# Reading a helical face of FliS: what a designed antibody needs to hold

## The covered surface

The surface covered here is a mostly helical face of the flagellar export chaperone FliS from Planctomycetota, with a short loop at its edge. Greasy side chains form its middle, and charged ones, both basic and acidic, surround them. The binder is an antibody Fv, a heavy-chain and a light-chain variable domain. Every structure and every outcome below is computed, not measured, so whether any of these designs really binds is unknown.

Residues are numbered sequentially along each chain as shown.

Target, FliS: MKGLETYQENTIITQSPGRIVVMLYDGAIKFLRYAITEMQAGNHEEKAKYMNKAEDIITELDTVLDMETGGEIAVNLRALYTFMIKNIHEGNIKKDPTKLEEVIKLLEELNQSWKAITN

Starting antibody, heavy chain then light chain: VH: EVQLVESGGGLVQPGGSLRLSCATSGFTFSEYWMSWVRQAPGKGLVWIGEVDPDGSTTNYTPSLKDQFTISRDNAKNTLYLQMNSLRAEDTAVYYCTRLGSIDEGLSLFAMDYWGQGTLVTVSS VL: DIQMTQSPSSLSASVGDRVTITCRASQDVSRFLNWYQQKPGKAPKLLIYYASSLHSGVPSRFSGSGSGTDFTFTISSLQPEDIATYYCQQHWYGPFTFGQGTKLEIK

In the starting model, the heavy-chain CDR-H3 loop lies over target residues M23, L24, G27, F31 and I57, while the light chain covers the loop residues S16 and P17 and neighbouring I20. Target R19, K30 and E60 offer charge. Each candidate is compared with the parent, meaning the best design so far.

## The helix core, the loop and E60

Heavy-chain I102 sits in CDR-H3 and packs against target G27, F31 and I57. What happens with the I102L swap, which keeps the side chain greasy and the same size?

The candidate ranks far worse, and the parent stays. The model no longer settles on a dependable placement, so there are no new contacts to compare. The old contacts don't explain so large a drop from so mild a change.

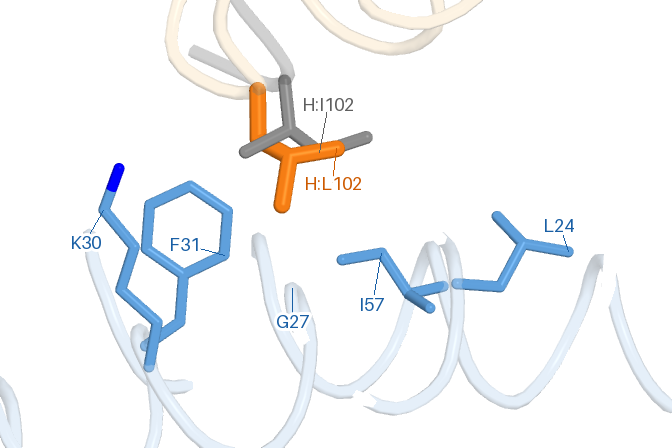
Close-up of heavy-chain I102L with target L24, G27, K30, F31 and I57; the old side chain is gray, the new one orange and the target's residues blue. In every panel, a dashed line is a polar contact in that particular model; only those that persist from model to model count as bonds in the text.

In CDR-L3, light-chain W92 covers target S16, P17, I20 and V64, and F96 lies against target R19. Can both aromatics go, as light-chain W92H + F96K?

This candidate comes out far behind in the prediction and is not carried forward. Again no reliable placement emerges. Lysine brings a positive charge towards the positive R19, which probably hurts, but the two swaps are not separated here.

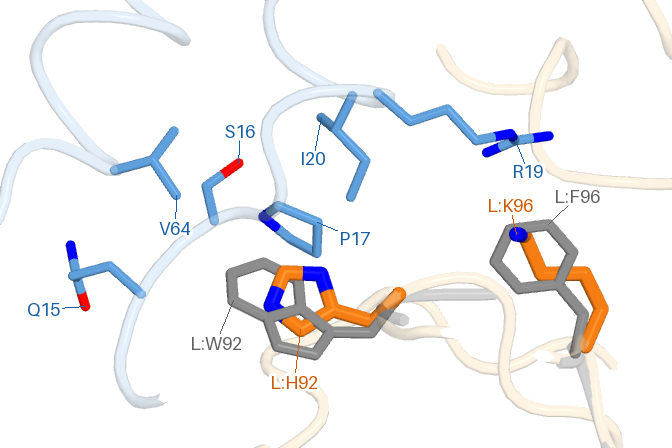
Close-up of light-chain W92H + F96K, laid onto the earlier design's pose, with target Q15, S16, P17, R19, I20 and V64.

Light-chain Y50, in CDR-L2, hydrogen-bonds to target E60. Would a larger aromatic serve there, as in light-chain Y50W?

Far worse is the ranking, and the parent is kept. The modelled complex loses its confident placement. Tryptophan is bulkier and lacks tyrosine's hydroxyl, so it is likely a poor stand-in beside this acidic residue.

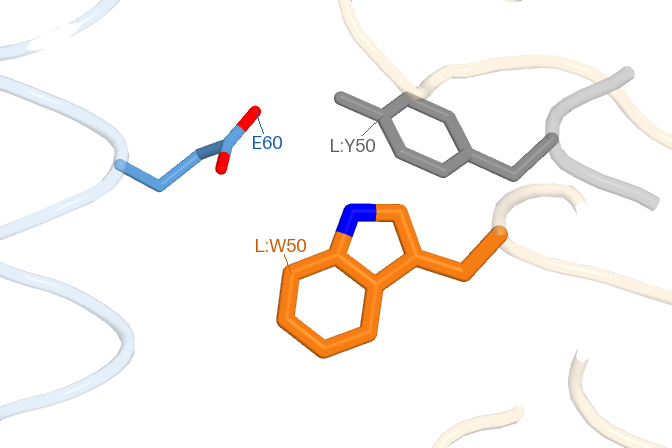
Close-up of light-chain Y50W with target E60.

## The I57–E60 stretch, K30 and the loop

Heavy-chain L106 in CDR-H3 touches only target E60, while light-chain H91 in CDR-L3 hydrogen-bonds to target R19. What does the pair heavy-chain L106F + light-chain H91M do?

The candidate ranks better and becomes the parent. F106 now packs on target L24 and I57 as well as E60, plausibly because its ring is larger. M91 gives up the hydrogen bond and only grazes R19 and I20, and heavy-chain E50 no longer packs on R19. Since the swaps come together, neither can be credited alone.

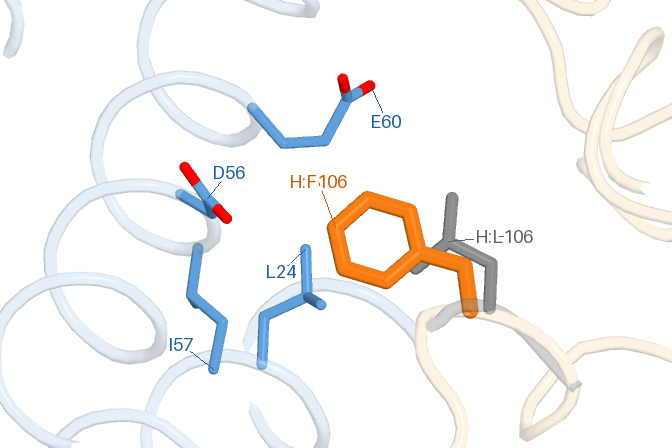
Close-up of heavy-chain L106F with target L24, D56, I57 and E60.

Heavy-chain D103, also in CDR-H3, forms a salt bridge with target K30. Is the charge worth trading for a broad aromatic, as in heavy-chain D103W?

In the prediction it comes out behind, so the parent is unchanged. W103 packs on target F31, K49, Y50 and K53, a generous set of contacts, but the salt bridge is gone and light-chain W92 loses its packing on Q15. The likely reading is that added packing does not repay the lost charge pairing.

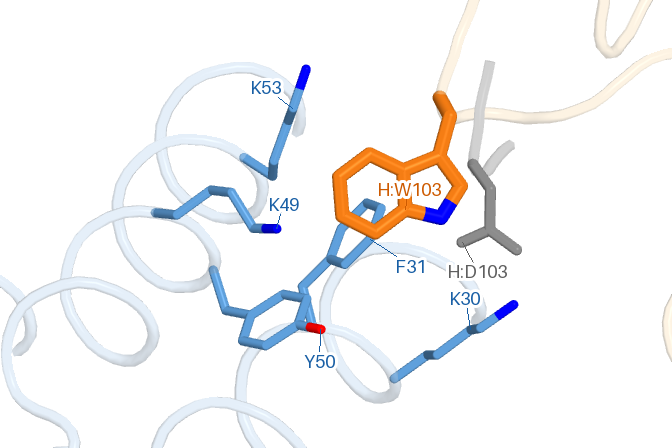
Close-up of heavy-chain D103W with target K30, F31, K49, Y50 and K53.

What if the same aspartate loses only its charge while the light-chain tryptophan becomes small and polar, as heavy-chain D103N + light-chain W92N?

The pair ranks far worse and is dropped. In the parent, the W92 side chain hydrogen-bonds to the backbone of target Q15 and packs on Q15, S16, P17, I20 and V64; the candidate has no trustworthy placement at all. Asparagine is too small to replace that aromatic coverage, a probable cause, though the loss of D103's charge may contribute.

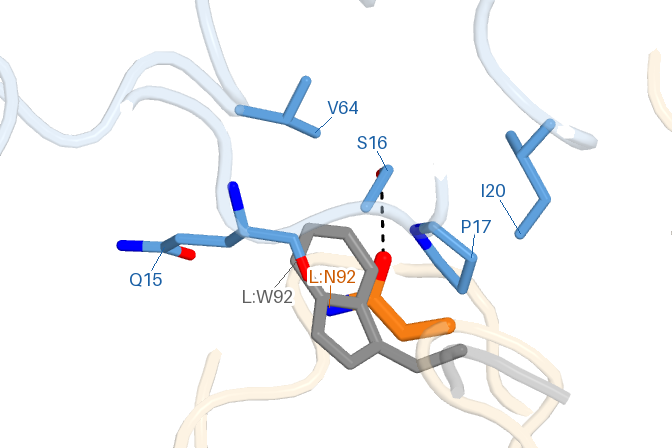
Close-up of light-chain W92N with target Q15, S16, P17, I20 and V64.

## M23 and its neighbours, K30 and R19

Heavy-chain F109 in CDR-H3 packs on target I20, M23 and L24, and light-chain Y93 in CDR-L3 rests on target P17. Does the interface tolerate heavy-chain F109I + light-chain Y93F?

It ranks far worse, leaving the parent in place. The predicted placement falls apart, so no replacement contacts can be read. Isoleucine is smaller than phenylalanine and may cover the greasy patch less well, but the pairing leaves the blame unassigned.

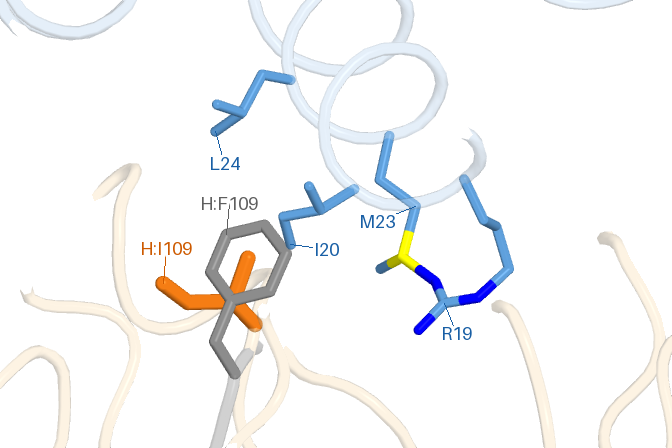
Close-up of heavy-chain F109I with target R19, I20, M23 and L24.

Back at the salt bridge with K30: can an aromatic that also carries a hydroxyl do the job, as in heavy-chain D103Y?

This candidate ranks worse, and the parent holds. Y103 packs on target F31 and Y34 and hydrogen-bonds to Y34, and light-chain S30 and F32 gain contacts with M67 and V64. Against that, the salt bridge disappears, heavy-chain I102 leaves G27 and light-chain W92 leaves Q15. As with tryptophan, the lost charge pairing is the likeliest cost.

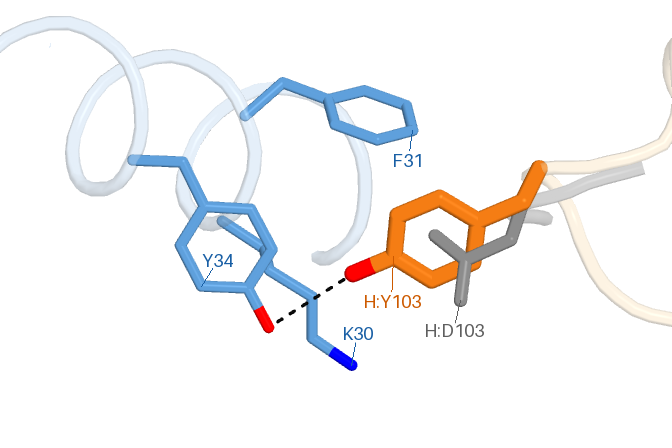
Close-up of heavy-chain D103Y with target K30, F31 and Y34.

Light-chain F96 packs on target R19. Is a small greasy side chain enough, as in light-chain F96V?

It comes out behind, and the parent goes forward untouched. V96 hardly reaches R19, presumably because it is shorter. Light-chain M91 gains a hydrogen bond to R19 through its own backbone, but heavy-chain F106 loses L24 and light-chain W92 loses Q15.

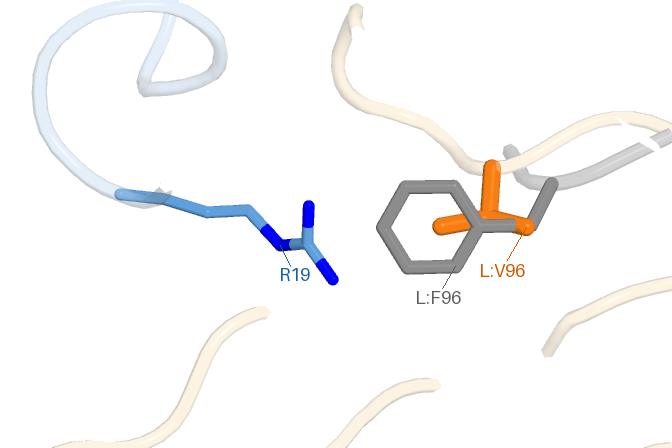
Close-up of light-chain F96V with target R19.

## I20 with E60, the helix core and the loop edge

Light-chain F32 in CDR-L1 packs on target I20. What does adding one hydroxyl do, as in light-chain F32Y?

The swap ranks better and is the new parent. Y32 keeps its packing on I20 and adds both packing and a hydrogen bond to target E60. Here a single change stands alone, and the new polar contact is a reasonable explanation.

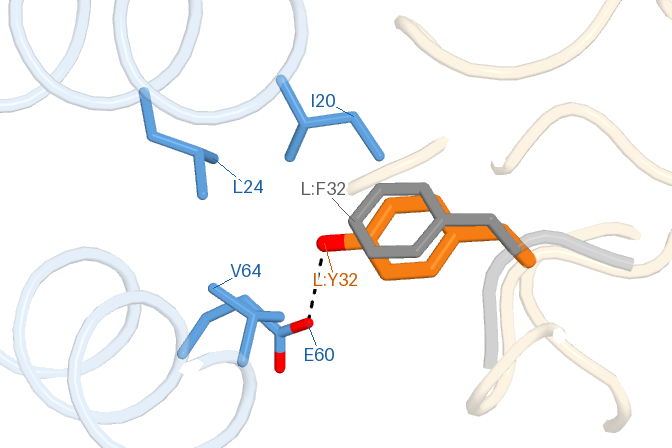
Close-up of light-chain F32Y with target I20, L24, E60 and V64.

Heavy-chain I102 returns, still packed on target G27, F31 and I57. How does the core take an aromatic, as in heavy-chain I102F?

Ahead in the prediction, this candidate replaces the parent. F102 keeps all three contacts and adds M23 and L24, while heavy-chain F106 regains I57. The salt bridge from heavy-chain D103 to K30 is lost, yet the ranking still improves, so the wider greasy coverage probably outweighs it in this setting.

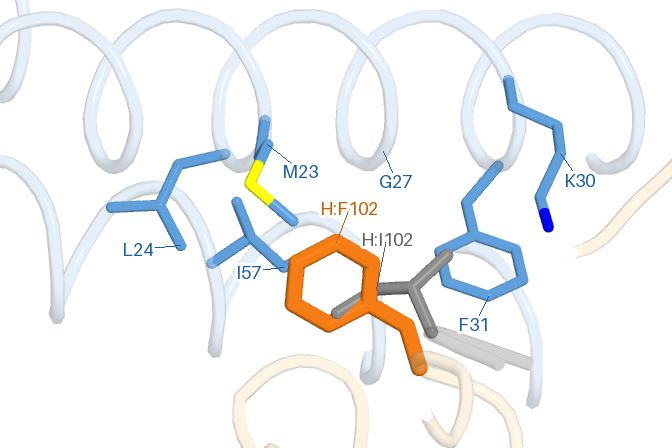
Close-up of heavy-chain I102F with target M23, L24, G27, K30, F31 and I57.

Heavy-chain L108 in CDR-H3 packs on target M23, and light-chain Y93 on target I12 and P17. What comes of making both isoleucine, as heavy-chain L108I + light-chain Y93I?

The pair ranks better and becomes the parent. I108 keeps the same contact with M23, while I93 exchanges I12 and P17 for Q15. These contacts do not show a clear gain, and neither swap can be credited alone.

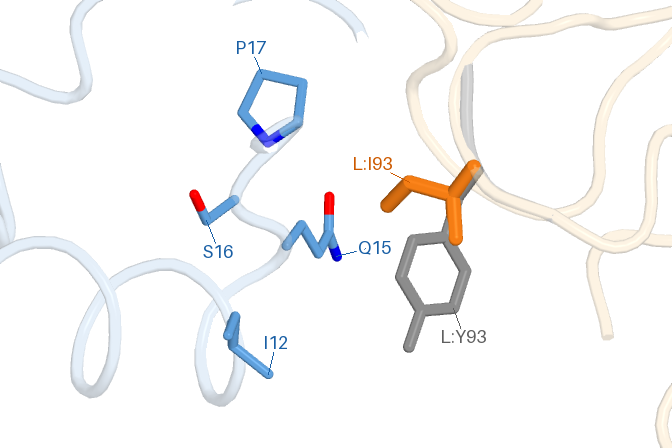
Close-up of light-chain Y93I with target I12, Q15, S16 and P17.

## The helix core and R19 again

Heavy-chain F102 now spans target M23, L24, G27, F31 and I57, and light-chain Y32 serves I20 and E60. What if the first gains a charge and the second is cut back, as heavy-chain F102K + light-chain Y32A?

The result is far worse, and the parent remains. The model finds no dependable placement. A charged lysine suits a greasy patch poorly, and alanine can offer neither the ring nor the hydroxyl; either could be at fault.

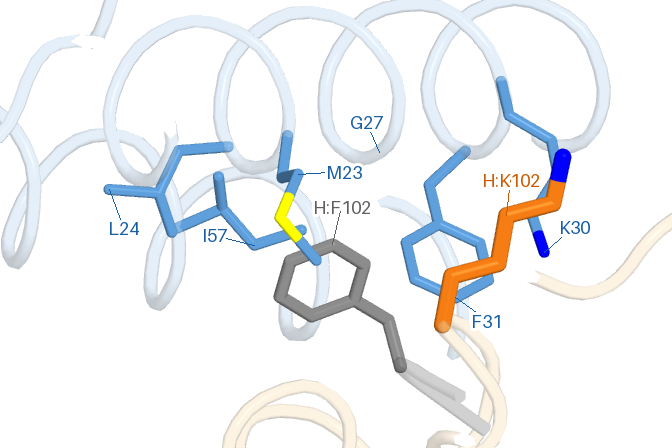
Close-up of heavy-chain F102K, laid onto the earlier design's pose, with target M23, L24, G27, K30, F31 and I57.

Light-chain F96 still packs on target R19. Can a long, flexible greasy side chain replace the ring, as in light-chain F96M?

It ranks about level with the parent, which is kept. M96 packs on R19 as F96 does, so reach probably matters more here than aromaticity.

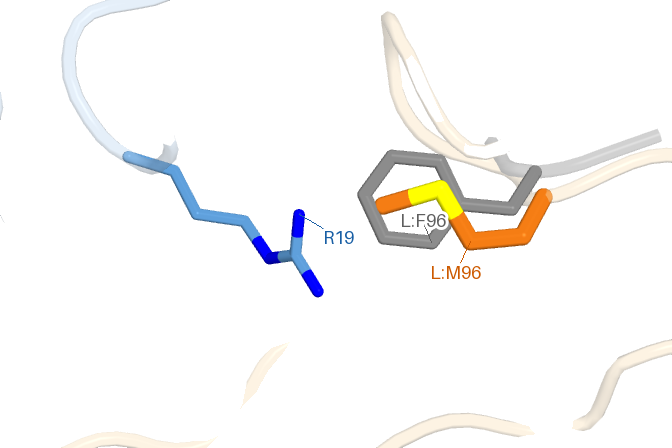
Close-up of light-chain F96M with target R19.

The best design overall is therefore the parent carrying heavy-chain I102F, L106F and L108I with light-chain F32Y, H91M and Y93I. It ranks far better than the starting antibody, and its modelled interface is confident.

Final antibody, heavy chain then light chain: VH: EVQLVESGGGLVQPGGSLRLSCATSGFTFSEYWMSWVRQAPGKGLVWIGEVDPDGSTTNYTPSLKDQFTISRDNAKNTLYLQMNSLRAEDTAVYYCTRLGSFDEGFSIFAMDYWGQGTLVTVSS VL: DIQMTQSPSSLSASVGDRVTITCRASQDVSRYLNWYQQKPGKAPKLLIYYASSLHSGVPSRFSGSGSGTDFTFTISSLQPEDIATYYCQQMWIGPFTFGQGTKLEIK

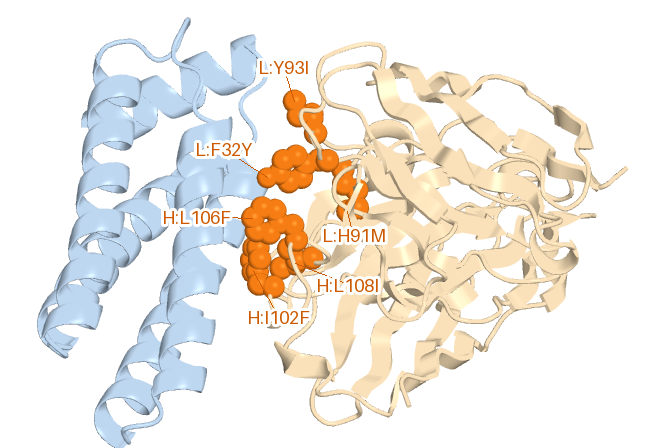
The whole final complex, with the target pale blue, the binder pale orange and the side chains that differ from the start as orange spheres.

## What this target wants from a binder

The predictions favor a broad greasy side chain at heavy-chain 102, over target M23, L24, G27, F31 and I57: phenylalanine beats isoleucine, leucine fails unexplained, and lysine fails alongside another swap. Phenylalanine at heavy-chain 106 and isoleucine at 108 appear in improved designs, but only in pairs. Keeping F109 over I20, M23 and L24 looks prudent, with the same caution.

Near target E60, tyrosine is favored at light-chain 32 and 50. At light-chain 96, a side chain long enough to pack on R19 is wanted; valine falls short, and lysine is a doubtful choice. Light-chain W92 deserves to stay over P17, I20 and V64, since both small polar replacements accompany severe drops, though never alone. At light-chain 93, isoleucine is acceptable in its tested pair.

At heavy-chain 103, aspartate is the safer choice: tryptophan and tyrosine both rank worse. Its role shifts, however, because in the final model it no longer pairs with K30 and instead hydrogen-bonds to target K53 through its backbone. Heavy-chain W33 on M23 and E50, which forms a salt bridge with R19, are never varied, so their importance is suggested only by their contacts.